Shaping a nanobody against a DUF5335 family protein

The target is a DUF5335 family protein from Acidobacteriota, possibly a single domain of it.

Target sequence: MTQTGKRHSWSTFLKFFSQQYQGRKTRIGVFEDGNDYWLESGLPLTGIDIDTHSDEPEVEIILGSFTHRVVNVRSITIHFSQSGEEDGIDVTSFDGKNTILRFEDV

Starting nanobody: QVQLVESGGGLVQAEGSLRLSCLVSGDGVELLLVGWYRQAPGKQREFVARIFLETDIDYADSVRGRFTISKDNSKKTLYLQMGSLQPEDTAVYYCRLFQGRVYWGQGTQVTVSS

Modelled complex:
Amino acid sequence: MTQTGKRHSWSTFLKFFSQQYQGRKTRIGVFEDGNDYWLESGLPLTGIDIDTHSDEPEVEIILGSFTHRVVNVRSITIHFSQSGEEDGIDVTSFDGKNTILRFEDV
Amino acid sequence: QVQLVESGGGLVQAEGSLRLSCLVSGDGVELLLVGWYRQAPGKQREFVARIFLETDIDYADSVRGRFTISKDNSKKTLYLQMGSLQPEDTAVYYCRLFQGRVYWGQGTQVTVSS
């Protein structure tokens, strides 16, 4: 997956992804420098937006009242379950952080 | 408004080939995330292949090297070239489009005889 690929297509896809999975329970974590931790769990997906007005896009992940912003985005990857359905998003930034959003089993 | 219609299924001998097509219709449709899934009788539907955007292609391990997914954006058509077919590939094959919501076709039967 290219880091900035087709920014227009990512914006369109993330809008569709957010609409399809609105309210789905999620967990979100950040993985950096060998340190892994989950920030939040059990939160409903509200939306994922990408700001493409700069050379390096920013991604905002909104989970109910919780908001997480990833700056200097290098790449975005769709995560797929073993059954082949979308179950999350990975956002990698140039500073080496990997932000992971996953749907929880309900 | 959005419709997916699969075609190209049928009966084929083992080691044979088939090419499936999925025509996607509807205003403003883009083939951003499209794929093929299959369901054999008594089994859960399983992933076969998908394309995300233009170049992000993935396959189930069971079909890798034998099946090829492709698309034609101008014709709004998704394809699955199936080679070296085996009886265990027998299933109803469905195309799937993710655009605002998930859309499924009605499926096309593929039967591989020994």
């Amino acid at each position: 997956m290219t880091q900035t690929g087709k920014r227009h297509s990512w914006s369109t896809f993330l809008k569709f992804f957010s609409q399809q999975y609105q309210g789905r329970k999620t967990r979100i974590g950040v993985f950096e420098d060998g340190n892994d931790y989950w920030l939040e769990s059990g939160l409903p997906l509200t939306g994922i937006d990408i700001d493409t007005h700069s050379d390096e896009p920013e991604v905002e992940i909104i989970l109910g009242s919780f908001t997480h912003r990833v700056v200097n985005v290098r790449s975005i990857t769709i995560h797929f379950s073993q059954s082949g359905e979308e179950d999350g998003i990975d956002v990698t930034s140039f500073d080496g952080k990997n932000t992971i959003l996953r749907f929880e089993d309900v | 408004q959005v419709q997916l219609v699969e075609s190209g299924g049928g009966l084929v001998q083992a080691e044979g080939s088939l090419r499936l097509s999925c025509l996607v219709s509807g205003d403003g449709v883009e083939l951003l995330l499209v794929g093929w899934y299959r369901q054999a009788p008594g089994k859960q539907r399983e992933f076969v292949a998908r394309i995300f955007l233009e170049t992000d292609i993935d396959y189930a391990d069971s079909v890798r090297g034998r099946f090829t997914i492709s698309k034609d954006n101008s014709k709004k058509t998704l394809y699955l070239q199936m080679g070296s077919l085996q009886p265990e590939d027998t299933a109803v094959y469905y195309c799937r489009l993710f655009q605002g919501r998930v859309y499924w076709g009605q499926g096309t039967q593929v039967t591989v005889s020994s």

All structures and effects on binding described here come from computation, with no experiment behind them. Nanobody numbering is sequential along the chain.

The starting binder sits against a helical stretch of the target and the neighbouring strand and loop. Its CDR1 leucines, CDR2 Phe52 and CDR3 Phe98 cover a hydrophobic patch that includes target Trp10, Phe13, Phe16, Phe17, Ile78 and Phe80. Binder Arg96 pairs with target Glu86, and framework Tyr37 hydrogen-bonds to the backbone of target Gly84. Each step mutates the binder and is compared with the reference, the best design so far.

Step 1. Binder Phe98 lies against target Phe13, Phe16, Phe17, Gln20, Tyr21 and Glu86, while Arg101 only grazes Gln20. What do Phe98→Arg and Arg101→Gly do together?

Prediction: The variant is less likely to bind, by the model, and has no reliable placement. A charge among aromatic rings may be costly, though glycine could also loosen CDR3.

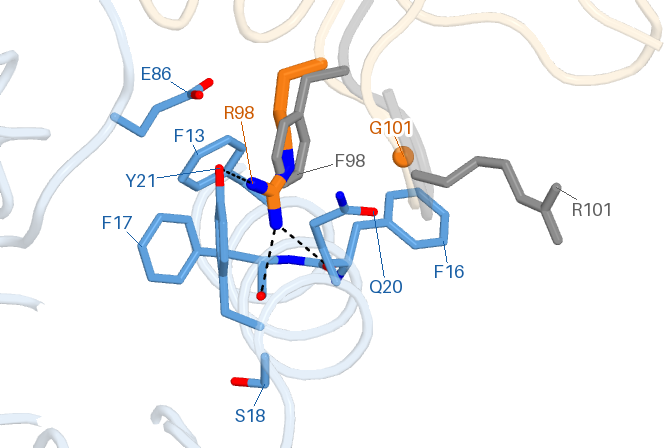
Phe98→Arg and Arg101→Gly near target Phe13, Phe16, Phe17 and Gln20, with old side chains gray, new ones orange and target residues blue. Each close-up shows one of several predicted models, with close polar atoms joined by dashes; the text follows the consensus of the predictions, so the two can differ.

Step 2. In CDR2, Phe52 touches target Trp10, Phe13 and Ile78, and Glu54 has no steady partner. How do Phe52→Trp and Glu54→Tyr fare?

Prediction: The pair scores below the reference, with no dependable pose. The larger rings may crowd the interface, but their effects cannot be separated.

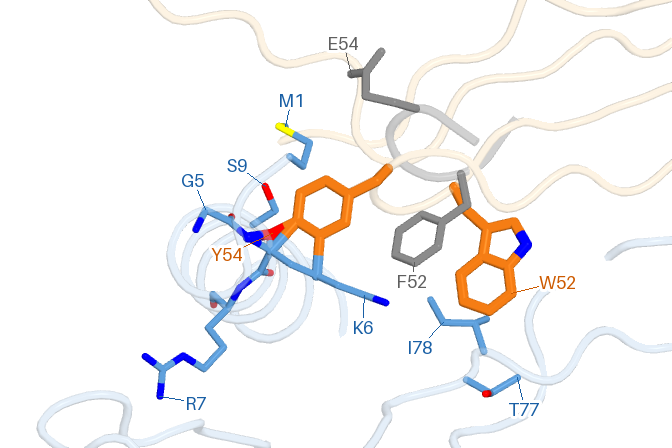
Phe52→Trp and Glu54→Tyr near target Lys6, Ser9 and Ile78.

Step 3. Phe98 sits among the target's helical aromatics, and the backbone of binder Val102 hydrogen-bonds to target Gln20. What follows from Phe98→Trp with Val102→Gly?

Prediction: The modelled interaction gets weaker, and the docking becomes uncertain. Tryptophan may be too bulky, or glycine may leave the backbone too mobile.

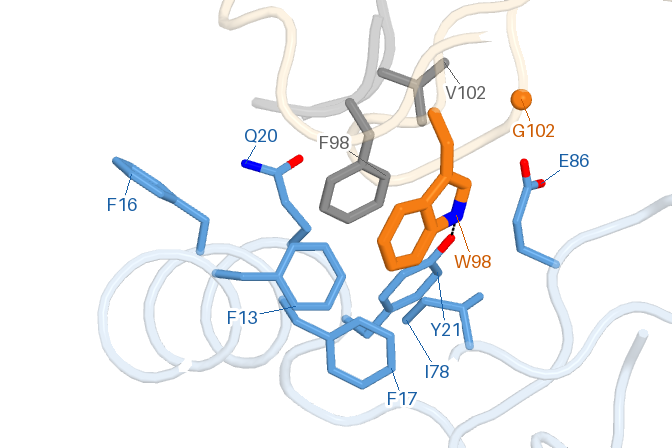
Phe98→Trp and Val102→Gly near target Phe13, Phe17, Gln20 and Tyr21.

Step 4. Binder Arg96 forms a salt bridge with target Glu86. What is the effect of Arg96→Lys?

Prediction: This is a predicted loss, without a trustworthy pose. The charge is unchanged, so arginine's reach and broad hydrogen-bonding tip probably matter.

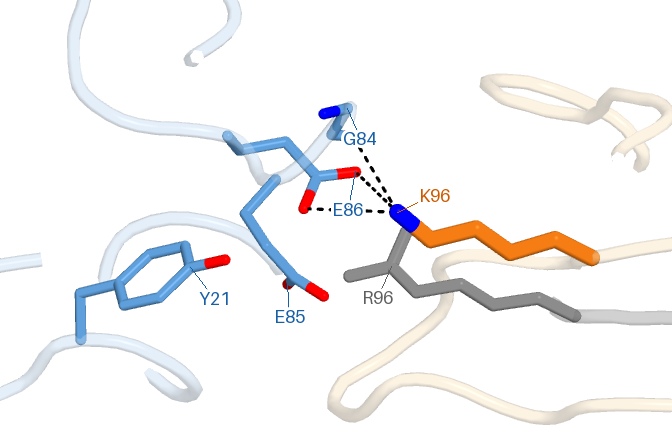
Arg96→Lys near target Glu85 and Glu86.

Step 5. Thr55 in CDR2 has no lasting target contact, and Gly100 in CDR3 brushes target Phe16, Gln19 and Gln20. What comes of Thr55→Asp and Gly100→Ala?

Prediction: The modelled interaction gets much stronger, and this variant becomes the reference. Asp55 forms a salt bridge with target Lys6, and Ala100 rests on Phe16. Binder Leu32 trades Thr12 for Phe13, Leu33 leaves Phe13, and Phe98 leaves Tyr21. Charge pairing, a stiffer CDR3 or both could explain the gain.

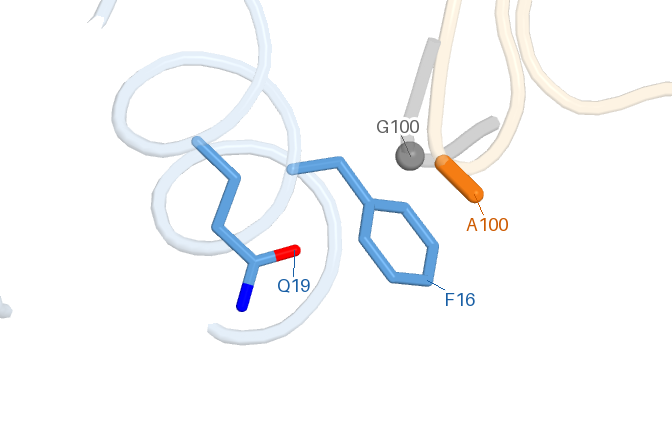
Gly100→Ala beside target Phe16 and Gln19.

Step 6. Arg50 in CDR2 leans on target Phe80. How does Arg50→Lys compare?

Prediction: It scores far below the reference. Lys50 still touches Phe80, and binder Leu33 and Leu53 even add contacts, so the contacts do not explain the drop. Arginine's flat guanidinium group may suit the ring better.

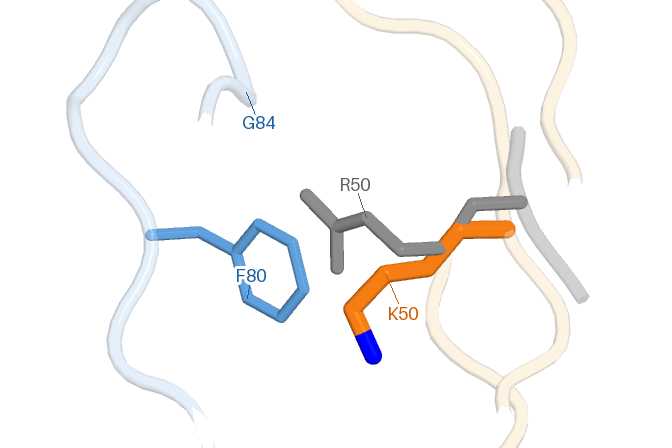
Arg50→Lys near target Phe80 and Gly84.

Step 7. Leu53 in CDR2 rests against target Ser9. What happens with Leu53→Asp?

Prediction: Modelled binding is about the same, and the reference stays. Asp53 hydrogen-bonds to Ser9, while binder Leu32 leaves Phe16 and picks up Ser9 and Thr12. This polar spot seems to accept either kind of side chain.

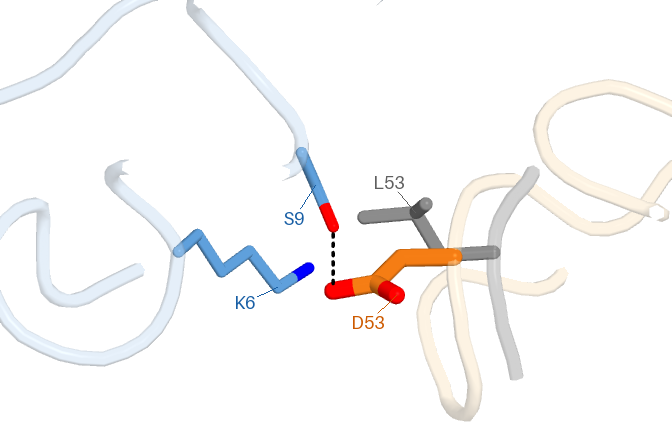
Leu53→Asp near target Lys6 and Ser9.

Step 8. Leu32 in CDR1 contacts target Phe13 and Phe16. What does Leu32→Asn do?

Prediction: The result is a large predicted loss. Asn32 holds no steady contact, although neighbouring Leu33 regains Phe13. An amide of similar size is probably a poor substitute for hydrocarbon against these rings.

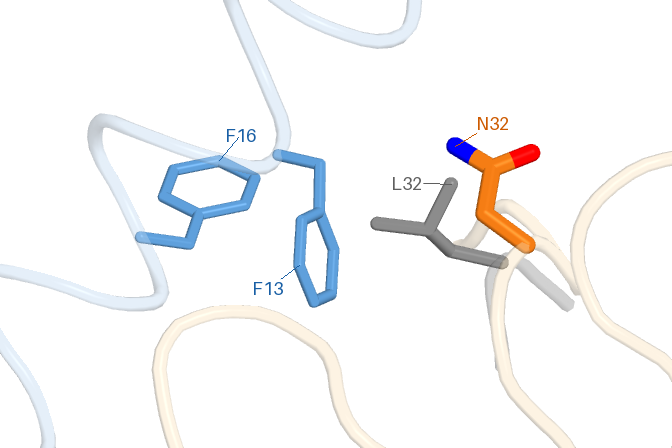
Leu32→Asn beside target Phe13 and Phe16.

Step 9. Binder Ala100 touches target Phe16. Where does Ala100→Ser leave the design?

Prediction: It scores about level with the reference, so alanine is kept. Ser100 also touches Phe16, and binder Phe98 recovers Tyr21. There appears to be room for a hydroxyl, with no clear reward.

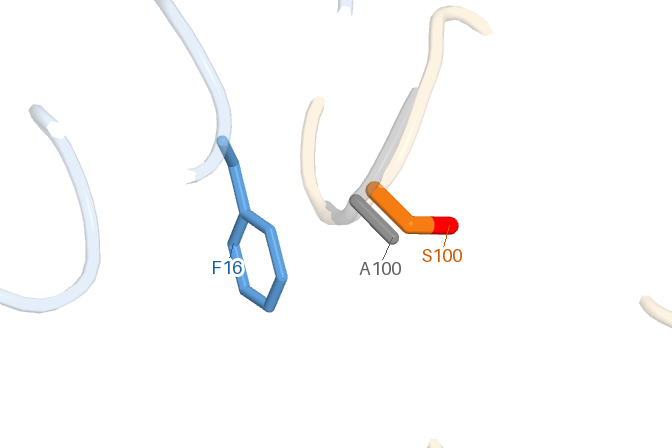
Ala100→Ser beside target Phe16.

Step 10. With Leu32 lying on target Phe13 and Phe16, how does Leu32→Phe turn out?

Prediction: The modelled interaction weakens. Phe32 meets Thr12 and Phe16 but misses Phe13, and CDR2 loses both the Leu53 contact with Ser9 and the Asp55 bridge to Lys6. The larger ring may nudge the binder out of position.

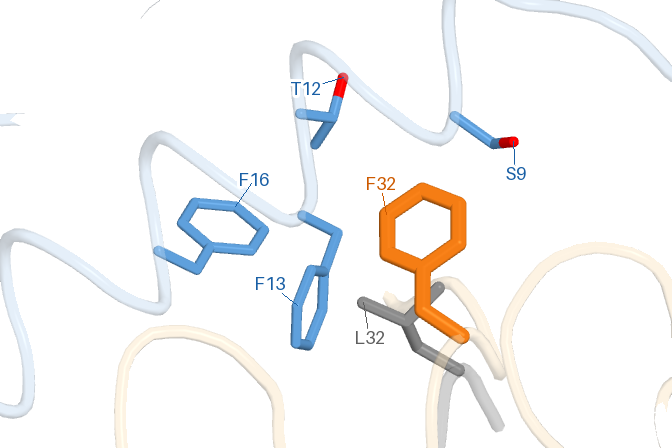
Leu32→Phe near target Ser9, Thr12, Phe13 and Phe16.

Step 11. Binder Arg50 lies along target Phe80. What is expected of Arg50→Leu?

Prediction: The variant is far less likely to bind, by the model. It adopts a different pose in which Leu50 has no stable partner. Given the lysine result, neither charge nor hydrophobicity alone seems to replace arginine.

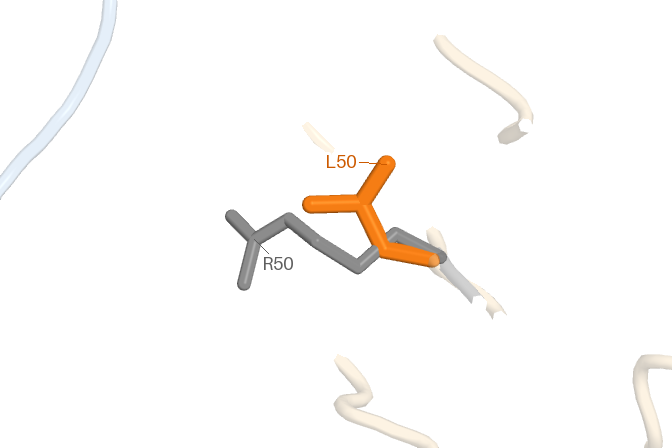
Arg50→Leu, with the reference overlaid on the variant's pose and no target residue near enough to draw.

Step 12. Binder Phe98 now contacts target Phe13, Phe16, Phe17, Gln20 and Glu86. What does the added hydroxyl of Phe98→Tyr change?

Prediction: The score falls far below the reference, and no convincing pose emerges. The pocket may lack the space or the hydrogen-bond partner that a buried hydroxyl needs.

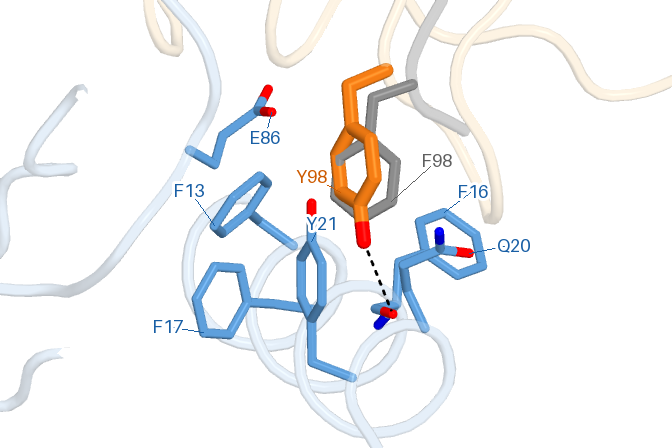
Phe98→Tyr among target Phe13, Phe16, Phe17 and Tyr21.

Step 13. Binder Leu32 covers target Phe13 and Phe16, and Arg96 pairs with Glu86. What about Leu32→Trp with Arg96→His?

Prediction: The predicted loss is large, and the placement is unreliable. Either could be responsible, since tryptophan adds bulk and histidine is short and mostly uncharged.

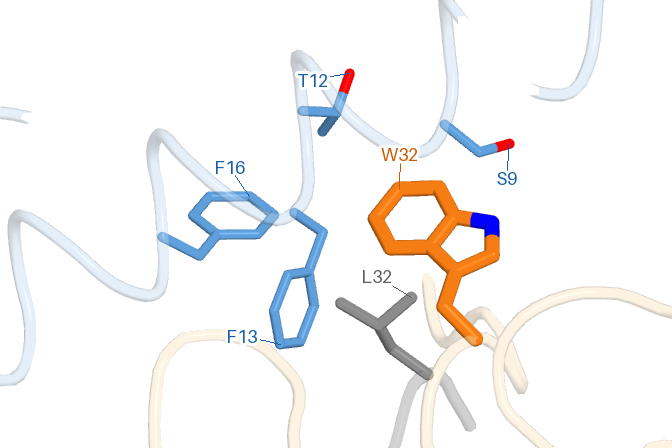
Leu32→Trp near target Thr12, Phe13 and Phe16.

Step 14. Leu33 in CDR1 contacts target Phe80. How does Leu33→Asp score?

Prediction: It lands far below the reference, with no settled pose. A carboxylate here would probably be buried beside an aromatic ring and repelled by target Glu86.

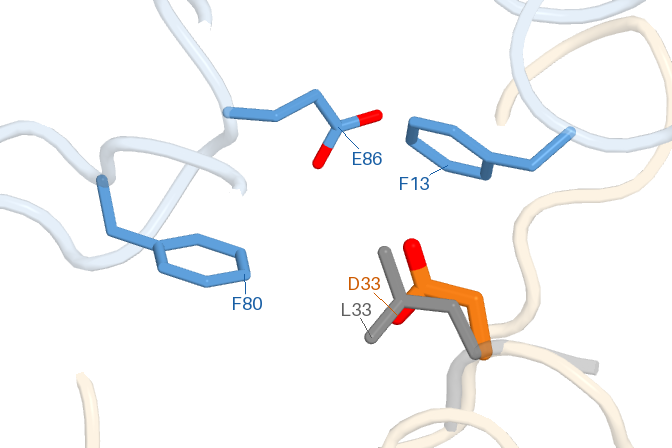
Leu33→Asp, overlaid on the reference pose, near target Phe13, Phe80 and Glu86.

Step 15. Binder Leu33 and Arg50 both touch target Phe80. What results from Leu33→Met with Arg50→His?

Prediction: The modelled interaction gets much weaker, and the model cannot place the binder confidently. Losing arginine may be enough, judging by steps 6 and 11, but methionine is not tested alone.

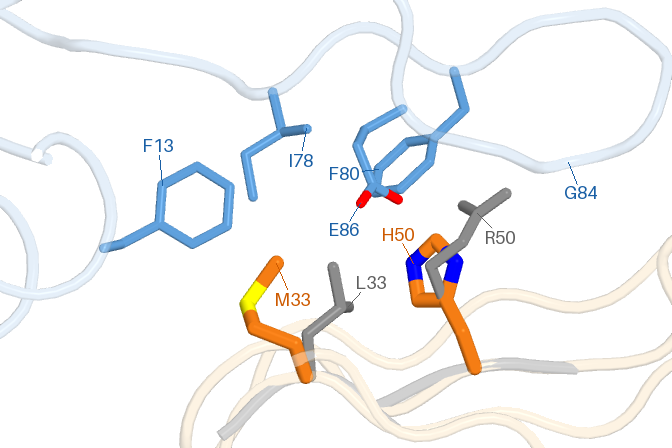
Leu33→Met and Arg50→His, overlaid on the reference pose, near target Ile78, Phe80 and Gly84.

Step 16. Binder Phe98 is surrounded by target Phe13, Phe16, Phe17, Gln20 and Glu86. What does Phe98→Leu bring?

Prediction: It brings a predicted gain and becomes the reference. Leu98 keeps these partners except Phe16. Binder Ala100 also leaves Phe16 and forms a backbone-to-backbone hydrogen bond with Gln20, while Leu32 regains Thr12 and Leu33 regains Phe13. A smaller hydrophobic side chain may let the loops settle closer, consistent with the losses for variants carrying tyrosine, tryptophan or arginine here.

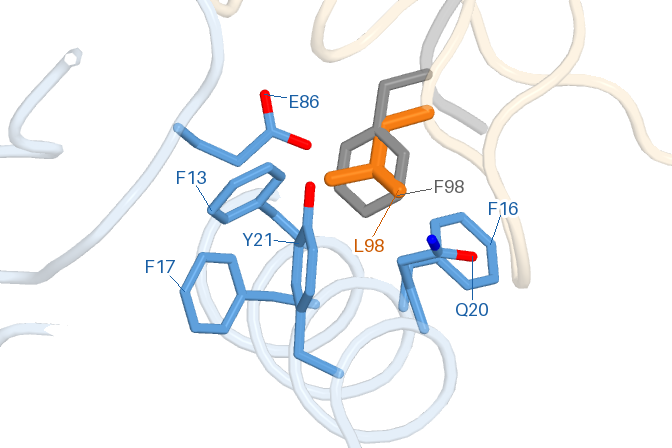
Phe98→Leu among target Phe13, Phe16, Phe17 and Gln20.

Step 17. Binder Phe52 meets target Trp10, Phe13 and Ile78. How does Phe52→Tyr compare?

Prediction: Modelled binding is essentially unchanged, so phenylalanine stays. Tyr52 keeps Ile78 and exchanges Trp10 and Phe13 for Phe80. Binder Leu53 reaches Phe13 and Ile78, and Glu54 reaches Lys6, so rearrangement in CDR2 seems to compensate.

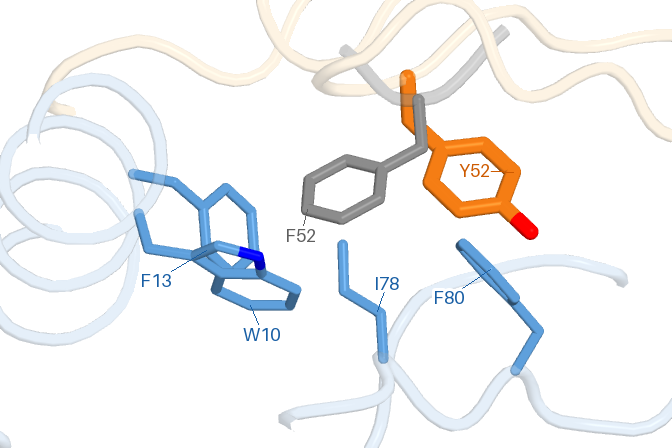
Phe52→Tyr near target Trp10, Phe13, Ile78 and Phe80.

The best design overall is that of step 16, carrying Thr55→Asp, Gly100→Ala and Phe98→Leu. It is far more likely to bind than the start, by the model, and its predicted interface is confident.

Final nanobody: QVQLVESGGGLVQAEGSLRLSCLVSGDGVELLLVGWYRQAPGKQREFVARIFLEDDIDYADSVRGRFTISKDNSKKTLYLQMGSLQPEDTAVYYCRLLQARVYWGQGTQVTVSS

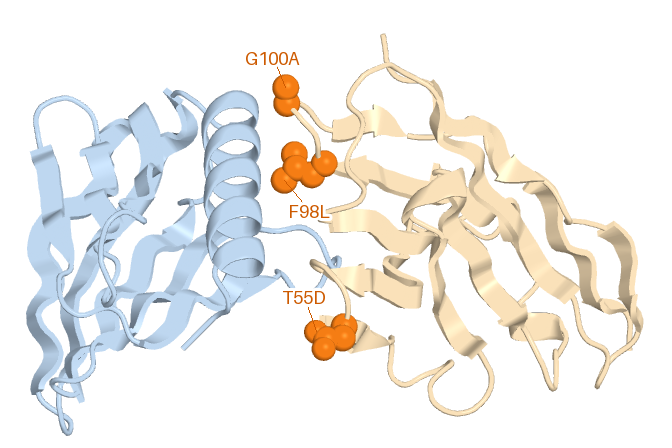
The whole final complex, with the target pale blue, the binder pale orange and the side chains that differ from the start as orange spheres.

The predictions favor covering the target's aromatic patch with moderately sized hydrophobic side chains: leucines at binder positions 32, 33 and 98, facing target Phe13, Phe16, Phe17 and Phe80, with phenylalanine or tyrosine at 52 against Ile78. They also favor arginine specifically at 50 and 96. In the final model, Arg50 lies on Phe80 and hydrogen-bonds to the Gly84 backbone, and Arg96 pairs with Glu86. Framework Tyr37, Phe47 and Arg45 hold target Gly84 and Glu85, and the CDR3 backbone bonds to Gln20, though these contacts are not tested individually.

The edges look more tolerant, accepting leucine or aspartate at 53 and alanine or serine at 100. Asp55 and Ala100 earn their predicted gain only as a pair, and the bridge to target Lys6 is not among the final model's contacts. The predictions argue against polar side chains at 32 and 33, extra bulk at 32 and 98, and replacing Arg50 or Arg96, even with lysine.